The starting design is a 116-residue nanobody against an Actinomycetota protein containing a mycothiol-dependent maleylpyruvate isomerase metal-binding domain. It sits along a target loop and reaches onto the neighboring helices.

Target: MTSQDDYVAASIIFGQQLMELADDEWFFSTPCPEWDVRTIVAHVILGEAMFVDLLKGGVIESFTDIDVSILGPNPIATWRGTAVAAIDVASQQEVETKKYEHPLGNIDGTTIIGLRVTENLVHASDIAQACGRRIELPNELADRCLDFWAPLTDALSASDMIGDPVMPPEDASPGIRLLCLMGREINFLP

Starting nanobody: QVQLQESGGGLVQAGGSLRLSCAASGNISIIAMMGWYRQAPGKEREFVAGIGKRRTLYADSVKGRFTISRDNAKNTVYLQMNSLKPEDTAVYYCAALNRVTGELYWGQGTQVTVSS

The two are predicted to dock like this:
């Protein structure tokens, strides 16, 4: 299983949540403070576009605000376009080993893809939770995300950029453990 | 390898208070967050309260009555339990979250019994 295969799977999981949105649900508050569903989707679209630009030899510029107007008149079509483009550039063989100039440093494509996989999975869960739905992340995919983050946790824990995790339920699945490590409060009551 | 030692349990009348302590030792650097779970007879173990670097978390059933705090110098967390009710009767377990695996380390538990 390659990181590119995981990226495709994560994109599909996120896209499934978009396809299930009712018109009013786009305006629901999410587990992300001050973000509604529209803002999460715009955030993912922006991240995919920046990922495509970076892998094509561009430079990621700093962003300070999320502009939901990027969604346009057909947000699902906009997302689909960026997701397809991101999957296409991620599938290039050299991406796995090539180094890229990223805000986190000079890092390889596998690391950048792992960040995007996690973003898609966590935000798919955020959208589902905002809409009163439960999402089950595939165990093997979530385990690979946990393995991806393991060497990075020391660096991130020394920084104030990542918030605290939340305590999981006893016997939490890999998906729930991943979400909890990423600071997501999962409803533990029936 | 992390070891957790709880103390402070016991018997108390409804409306009373108890304070639990949990001291952590061993590989402290791997701990992302510490907290408390409880298990009443015949029920699943449930989350009570947790404390990390910048956040505290409470189960809805204890909000406003329980307060979690910590002393970083001693690697110790405390659970102040006020306005105790008979339904708070349980074995209380200290837990520490492994930052790498997302799994929990567990203490041995301390009994809290609230009589009516």
């Amino acid at each position: 299983m390659t990181s590119q295969d995981d990226y495709v799977a994560a994109s599909i999981i996120f896209g499934q949540q978009l396809m299930e949105l009712a018109d009013d649900e786009w305006f629901f508050s999410t587990p992300c403070p001050e973000w509604d569903v529209r803002t999460i989707v715009a955030h993912v679209i922006l991240g995919e576009a920046m990922f495509v630009d970076l892998l094509k030899g561009g430079v990621i510029e700093s962003f300070t605000d999320i502009d939901v107007s990027i969604l346009g008149p057909n947000p699902i079509a906009t997302w689909r376009g960026t997701a397809v483009a991101a999957i296409d550039v991620a599938s290039q063989q050299e991406v796995e080993t090539k180094k890229y100039e990223h805000p986190l440093g000079n890092i390889d494509g596998t690391t950048i893809i792992g960040l995007r996989v996690t973003e898609n999975l966590v935000h798919a869960s955020d959208i589902a939770q905002a809409c009163g739905r439960r999402i089950e992340l595939p165990n093997e995919l979530a385990d690979r995300c946990l393995d991806f983050w393991a060497p990075l946790t020391d660096a991130l824990s020394a920084s104030d950029m990542i918030g605290d995790p939340v305590m999981p339920p006893e016997d939490a699945s890999p998906g729930i453990r991943l979400l909890c490590l990423m600071g997501r409060e999962i409803n533990f009551l029936p | 390898q992390v070891q957790l030692q709880e103390s402070g349990g016991g018997l108390v009348q409804a409306g009373g208070s108890l304070r639990l302590s949990c001291a952590a030792s061993g590989n402290i650097s791997i701990i992302a967050m510490m907290g408390w779970y409880r298990q009443a007879p015949g029920k699943e173990r449930e989350f009570v309260a947790g404390i990390g670097k910048r956040r505290t978390l409470y189960a809805d059933s204890v909000k406003g009555r329980f307060t979690i705090s910590r002393d970083n110098a001693k690697n110790t967390v405390y659970l102040q339990m006020n306005s105790l009710k008979p339904e708070d009767t349980a074995v209380y377990y200290c837990a520490a979250l492994n930052r790498v695996t997302g799994e929990l380390y567990w203490g041995q538990g301390t009994q809290v019994t609230v009589s009516s």

Numbering is sequential along each chain and follows no antibody scheme. The nanobody's positively charged CDR2 faces target Asp160 and Asp164, while CDR1 and the framework cover the target loop from Pro165 to Glu170. CDR3 shares that loop and extends to target Ala150, Thr153 and Arg177. All structures here are computed, and every effect reflects a model's assessment of the interface, with nothing measured. Each step mutates the working design, the best so far, and is compared with it.

Step 1 changes valine 100 to leucine in CDR3, where the valine rests against target Ala150. Is binding to the target worse or better?

Prediction: Neither; it is about unchanged. Leu100 meets the same alanine, and binder Arg54 stops packing against target Asp160. The extra carbon seems to add little, so the working design stays as it is.

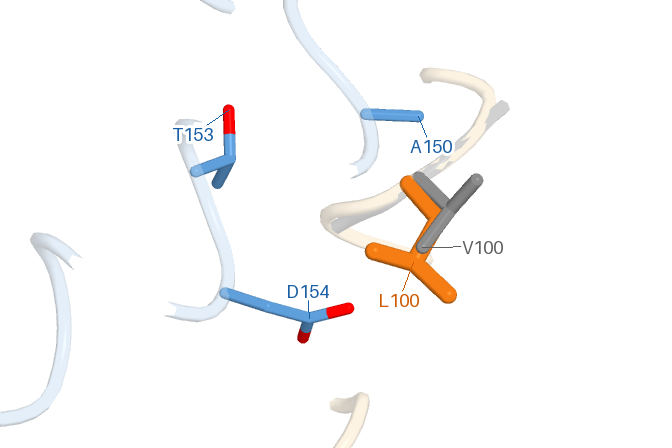
Valine 100 to leucine, with the old side chain gray, the new one orange, and target Ala150, Thr153 and Asp154 blue. Each close-up shows one of several predicted models, with close polar atoms joined by dashes; the description keeps to bonds found in a majority of the models.

Step 2 takes asparagine 98 to valine, at a CDR3 position that only grazes target Leu181. Does the binder become less sticky toward the target?

Prediction: Yes, less sticky. The model cannot place this variant with confidence, and it is dropped. So faint a contact hardly explains the loss, though the asparagine may help shape its own loop.

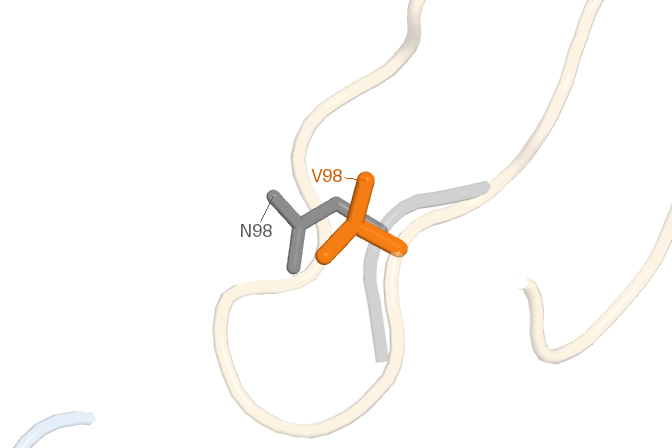
Asparagine 98 to valine, laid onto the earlier design's pose, with no target residue close enough to draw.

Step 3 pairs valine 100 to leucine with glycine 102 to alanine. In CDR3, the valine touches target Ala150, and the glycine brushes target Pro168, Arg177 and Leu181. Would this variant be preferred over the working design for engaging the target?

Prediction: No, the working design binds better. No reliable pose emerges. Since Leu100 alone is neutral, suspicion falls on Ala102, which may crowd the interface or restrict a backbone turn that glycine allows.

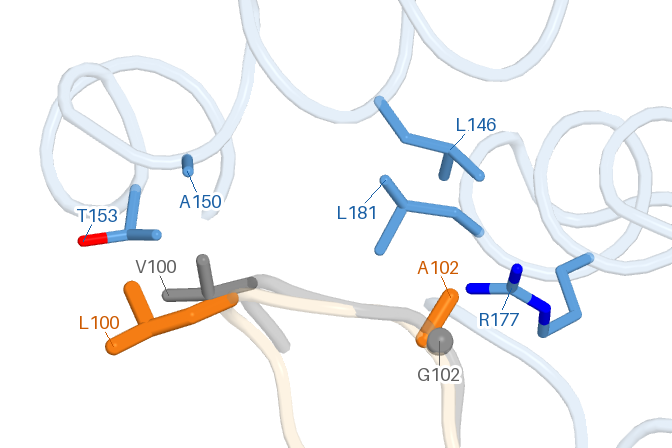
Valine 100 to leucine and glycine 102 to alanine, with target Leu146, Ala150, Thr153, Arg177 and Leu181.

Step 4 combines arginine 99 to isoleucine with valine 100 to leucine. The arginine lies against target Thr153 and hydrogen-bonds to Ser157, next to the valine's contact with target Ala150. Does binding get worse or better?

Prediction: Worse. The binder's placement becomes uncertain, and neither mutation is kept. Ile99 is the likelier cause, since a short, branched hydrocarbon lacks arginine's reach and its hydrogen bonding.

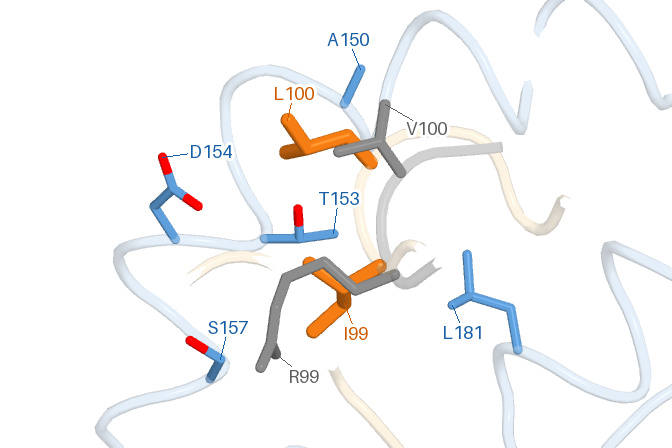
Arginine 99 to isoleucine and valine 100 to leucine, near target Ala150, Thr153 and Ser157.

Step 5 makes two mutations, lysine 53 to histidine in CDR2 and asparagine 98 to tyrosine in CDR3. The lysine forms a salt bridge with target Asp160 and a backbone hydrogen bond to Asp164, while the asparagine skims target Leu181. Is this variant less sticky?

Prediction: Yes, it is. It has no dependable pose and is set aside. Mostly neutral histidine could weaken the charge pairing, or tyrosine could disturb CDR3, but the effects cannot be separated.

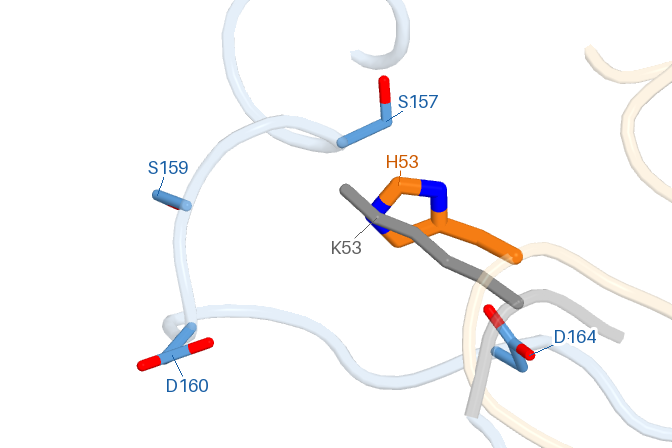
Lysine 53 to histidine, with target Ser157, Ser159, Asp160 and Asp164.

Step 6 joins valine 100 to leucine with threonine 101 to asparagine. The valine sits on target Ala150, and the threonine's backbone hydrogen-bonds to target Arg177. Would this pair be preferred over the working design?

Prediction: Yes, it binds better. Both contacts persist, and both mutations are carried forward. Elsewhere, binder Arg54 gains packing and a salt bridge with target Asp164, and binder Arg55 gains a hydrogen bond to that aspartate's backbone. Target Asp160 loses its bridge to binder Lys53 and its packing with Arg54, and binder Ala32 eases off target Pro165. Because Leu100 alone changes little, Asn101 probably matters, by itself or in combination, perhaps by adjusting how the nanobody sits.

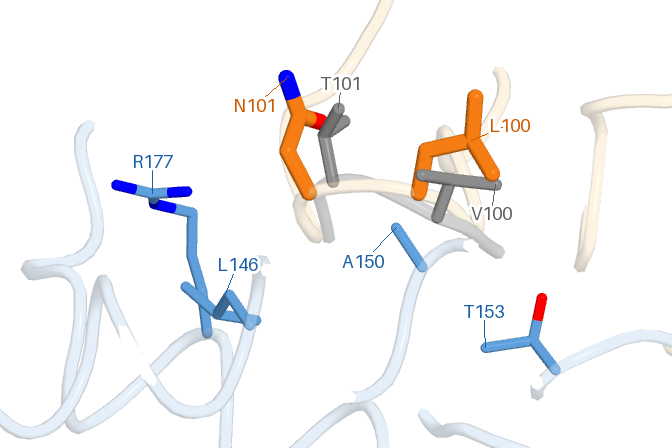
Valine 100 to leucine and threonine 101 to asparagine, with target Leu146, Ala150, Thr153 and Arg177.

Step 7 turns alanine 95 to glutamate at the base of CDR3, where the alanine just reaches target Met167. Is binding worse or better with glutamate?

Prediction: Far worse. The model finds no convincing arrangement, and alanine stays. A larger, charged side chain is probably costly to bury beside this nonpolar stretch of the target.

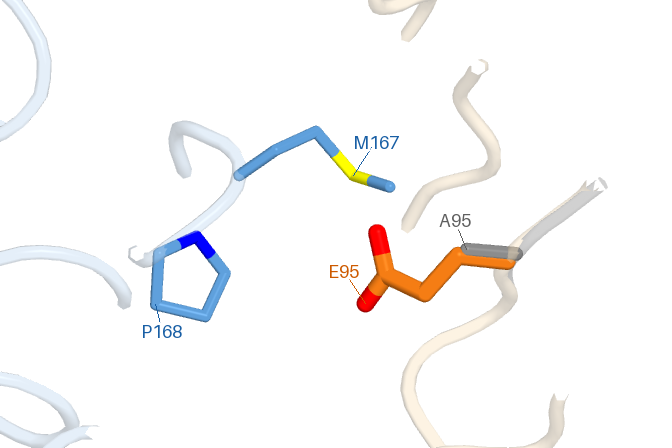
Alanine 95 to glutamate, laid onto the earlier design's pose, with target Met167 and Pro168.

Step 8 changes lysine 53 to arginine and glutamate 103 to arginine. The lysine now only brushes target Ser157 and Asp164, while the CDR3 glutamate lies against target Arg177 and forms a salt bridge with it. Does the binder lose stickiness?

Prediction: No, it becomes stickier. Both mutations enter the working design. Arg53 keeps the same light contacts, and Arg103 rests against target Arg177, putting like charges close together. Arginines can stack their flat ends, but these contacts do not explain a gain that comes despite a lost salt bridge.

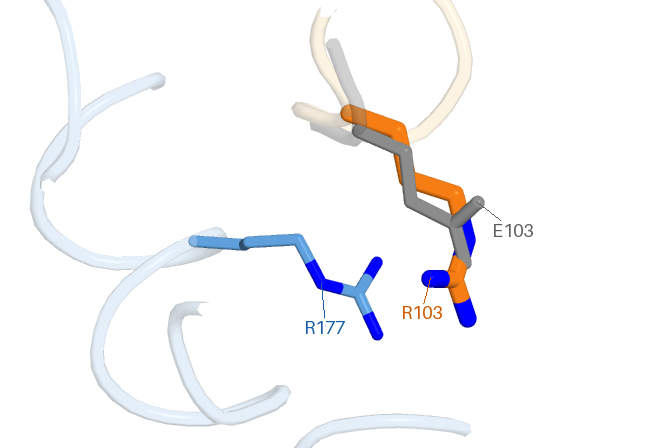
Glutamate 103 to arginine, with target Arg177.

Step 9 mutates leucine 57 to tyrosine in CDR2, where the leucine leans on target Val166. Would tyrosine be preferred for engaging the target?

Prediction: No, the working design binds far better. The variant cannot be positioned reliably. A rigid aromatic ring may simply be too bulky for the space beside the target loop.

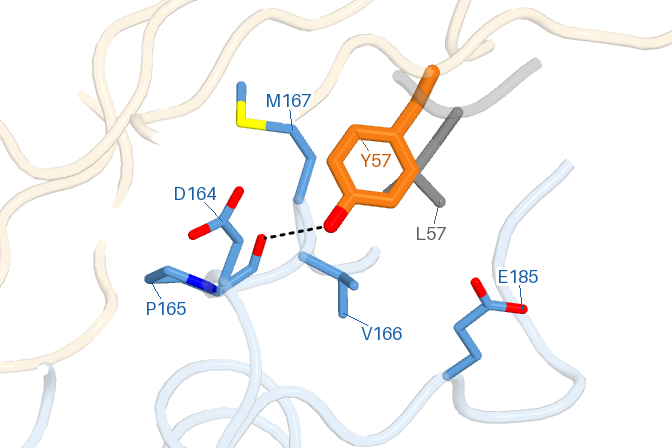
Leucine 57 to tyrosine, near target Val166, Met167 and Glu185.

Step 10 tries leucine 57 to arginine, altering the same contact with target Val166. Is binding worse or better?

Prediction: Neither; it is about the same. Arg57 trades the valine for packing and a salt bridge with target Glu185, while binder Arg54 loses its bridge to target Asp164. The gains and losses may cancel, and leucine remains.

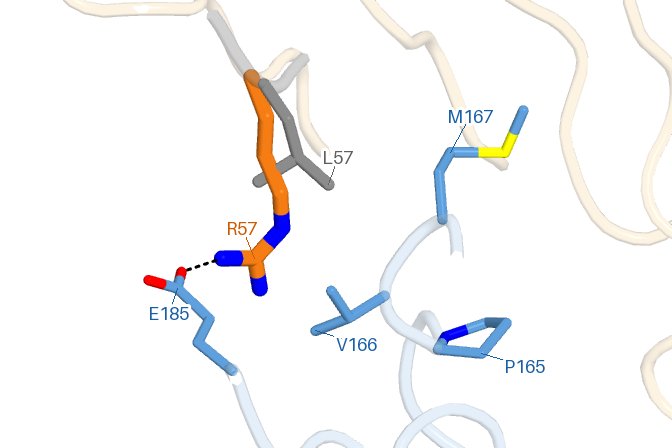
Leucine 57 to arginine, with target Pro165, Val166, Met167 and Glu185.

Step 11 takes methionine 33 to alanine in CDR1. The methionine presses against target Pro165, Val166 and Met167. Does the binder become less sticky?

Prediction: No, it becomes far stickier. Ala33 is kept, though it hardly reaches target Pro165 and Met167. Binder Phe47 now meets target Phe188, and binder Leu57 meets target Glu185. The methionine may have been propping the surfaces apart, so that trimming it lets its neighbors settle in.

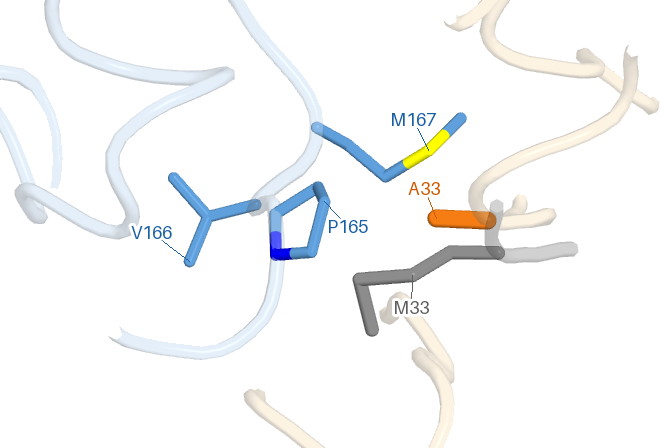
Methionine 33 to alanine, with target Pro165, Val166 and Met167.

Step 12 returns arginine 53 to lysine. In the working design, the arginine now lies against target Ser157. Would the lysine variant be preferred?

Prediction: No; neither binds appreciably better. Lys53 makes a backbone hydrogen bond to target Asp164, and binder Arg99 loses its packing with target Thr153. Either long, positive side chain seems to serve, which hints that position 103 mattered more in step 8. Arginine stays.

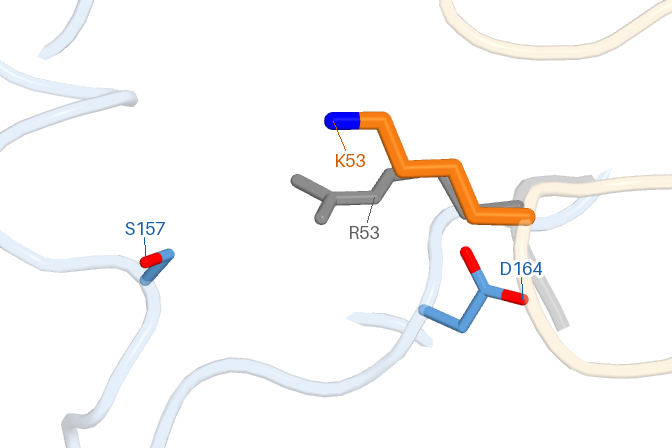
Arginine 53 to lysine, with target Ser157 and Asp164.

Step 13 couples arginine 99 to alanine with arginine 103 to glutamate. In CDR3, Arg99 touches and hydrogen-bonds to target Thr153, and Arg103 lies against target Arg177. Is binding worse or better with these two?

Prediction: Worse. Ala99 only grazes target Thr153 and Leu181, and Glu103 contacts target Arg177 without forming a salt bridge. The lost hold on the threonine is a plausible reason, but either mutation could contribute, and both are discarded.

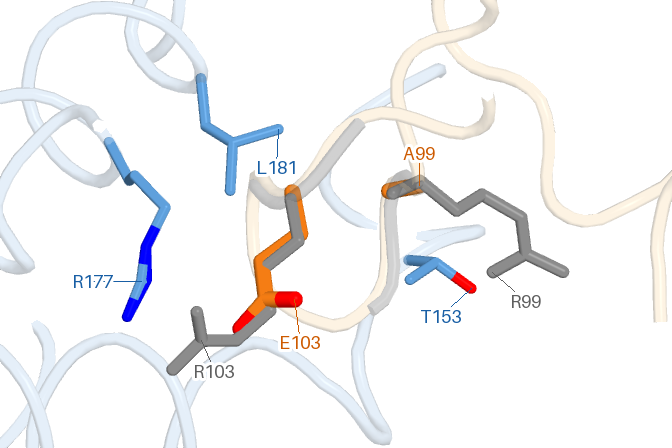
Arginine 99 to alanine and arginine 103 to glutamate, with target Thr153, Arg177 and Leu181.

Step 14 changes arginine 53 to threonine and arginine 99 to phenylalanine. These arginines contact target Ser157 and Thr153, respectively. Is the result less sticky toward the target?

Prediction: Yes, far less sticky. Thr53 makes a backbone hydrogen bond to target Asp164, and Phe99 nestles against target Thr153, Leu156 and Leu181. The new hydrophobic contact apparently cannot make up for Arg99's hydrogen bond and the positive charge removed near an acidic surface, though neither mutation is isolated. Both arginines remain.

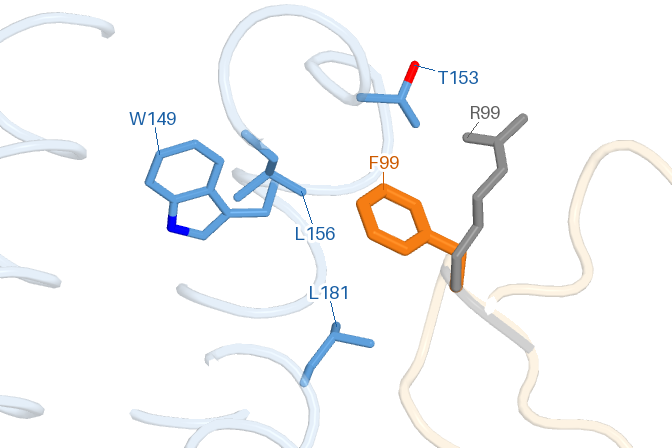
Arginine 99 to phenylalanine, with target Trp149, Thr153, Leu156 and Leu181.

Step 15 turns arginine 55 to phenylalanine in CDR2. The arginine rests on target Asp164 and bonds to it through its own backbone. It also hydrogen-bonds to the backbones of target Asp164 and Gly183 and forms a salt bridge with Glu185. Would phenylalanine be preferred here?

Prediction: No, the working design binds far better. Phe55 lies against target Asp164 and Val166 with none of those polar links, which likely explains the drop. Binder Arg99 also loses packing with target Thr153. New contacts from binder Arg53 to the backbone of target Ser157, and binder Leu97 to target Pro165, do not compensate.

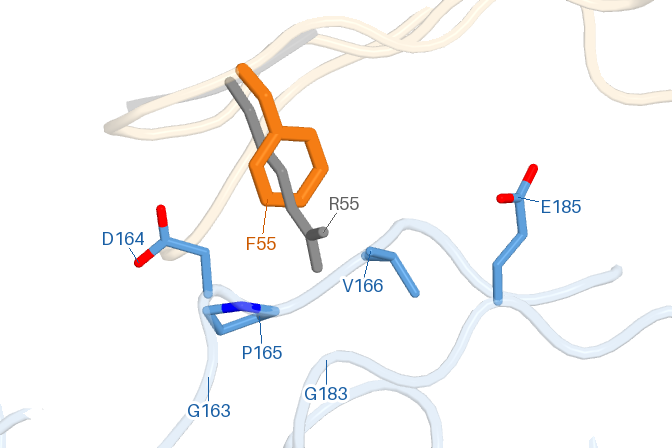
Arginine 55 to phenylalanine, near target Asp164, Val166, Gly183 and Glu185.

Step 16 mutates leucine 57 to glutamine, where the leucine touches target Val166 and Glu185. Does binding come out worse or better?

Prediction: Neither; it is essentially unchanged. Gln57 contacts target Val166 and Met167 and hydrogen-bonds to the methionine's backbone. Like arginine, it may be flexible enough to fit where tyrosine struggles. The working design keeps leucine.

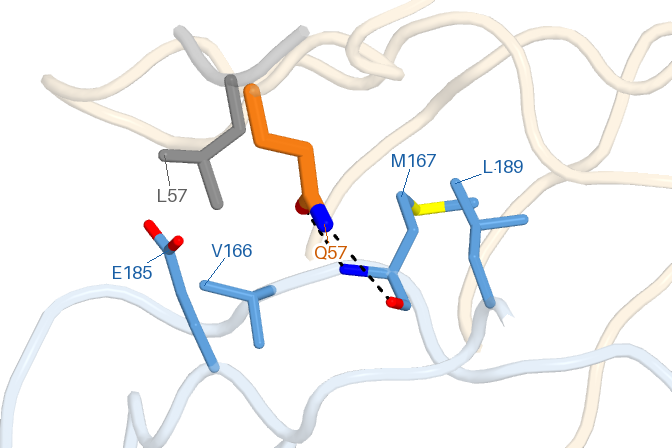
Leucine 57 to glutamine, with target Val166, Met167, Glu185 and Leu189.

Step 17 pairs arginine 53 to leucine with glycine 102 to asparagine. The arginine sits against target Ser157, and the glycine lightly touches target Pro168, Arg177 and Leu181. Does the binder become less sticky?

Prediction: Yes, much less. No trustworthy pose is found, and the pair is dropped. Together with step 3, this suggests that position 102 has little tolerance for a side chain, although losing the charge at 53 may also count.

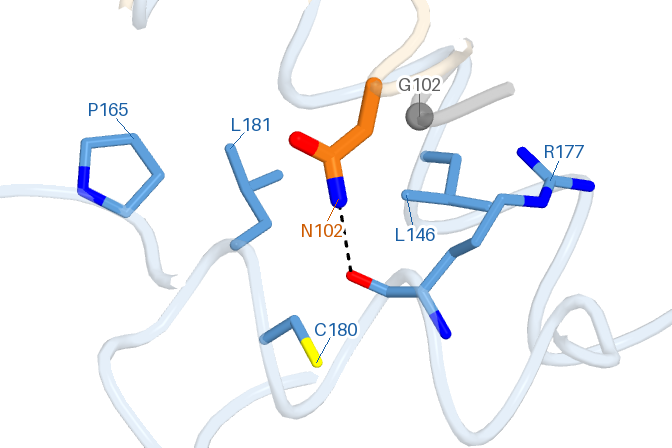
Glycine 102 to asparagine, near target Leu146, Arg177 and Leu181.

Step 18 combines leucine 57 to glutamate with leucine 104 to tyrosine. Leu57 meets target Val166 and Glu185, while Leu104 in CDR3 covers target Pro168. Would this variant be preferred over the working design?

Prediction: No, the working design binds far better. The variant's placement is unresolved. Glu57 may repel target Glu185, Tyr104 may crowd the proline, or both.

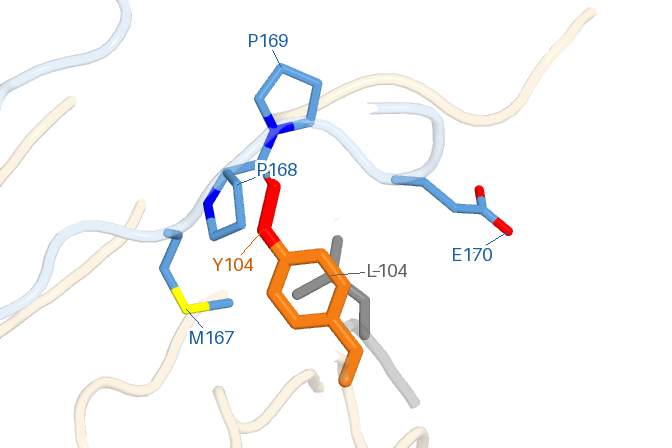
Leucine 104 to tyrosine, with target Met167, Pro168, Pro169 and Glu170.

The best design overall is the one from step 11, predicted to bind far better than the start. It carries methionine 33 to alanine, lysine 53 to arginine, valine 100 to leucine, threonine 101 to asparagine and glutamate 103 to arginine.

Final nanobody: QVQLQESGGGLVQAGGSLRLSCAASGNISIIAAMGWYRQAPGKEREFVAGIGRRRTLYADSVKGRFTISRDNAKNTVYLQMNSLKPEDTAVYYCAALNRLNGRLYWGQGTQVTVSS

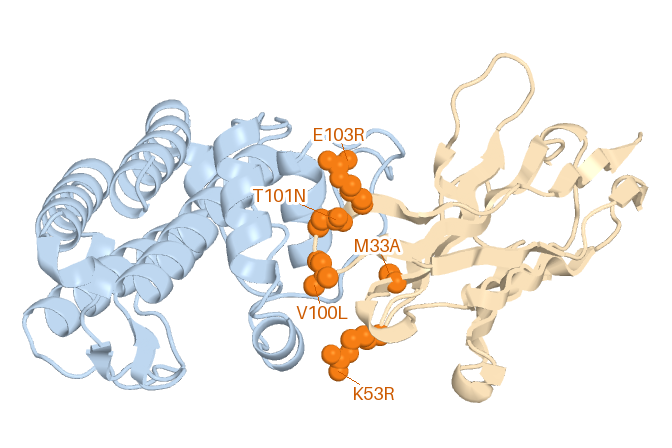
The whole final complex, with the target pale blue, the binder pale orange and the side chains that differ from the start as orange spheres.

Against this target, the predictions favor a largely hydrophobic cover over the loop from Pro165 to Pro168, supplied by binder Ala32, Tyr37, Phe47, Leu57, Leu97 and Leu104, with a small residue at position 33. Beside it, binder Arg45 and Trp106 hold target Glu170, though no step tests them.

Around that core, the predictions favor long, positive side chains. The clearest case is binder Arg55, which ties together target Asp164, Gly183 and Glu185. Position 53 accepts arginine or lysine, while the support for arginine at 99 and 103, and for Leu100 with Asn101, comes from paired mutations. Position 57 takes leucine, arginine or glutamine about equally well.

The changes to avoid, by these predictions, are phenylalanine at binder position 55, tyrosine at 57, glutamate at 95 and valine at 98. Gly102 is also safest left alone, since both variants that replace it are predicted to bind worse.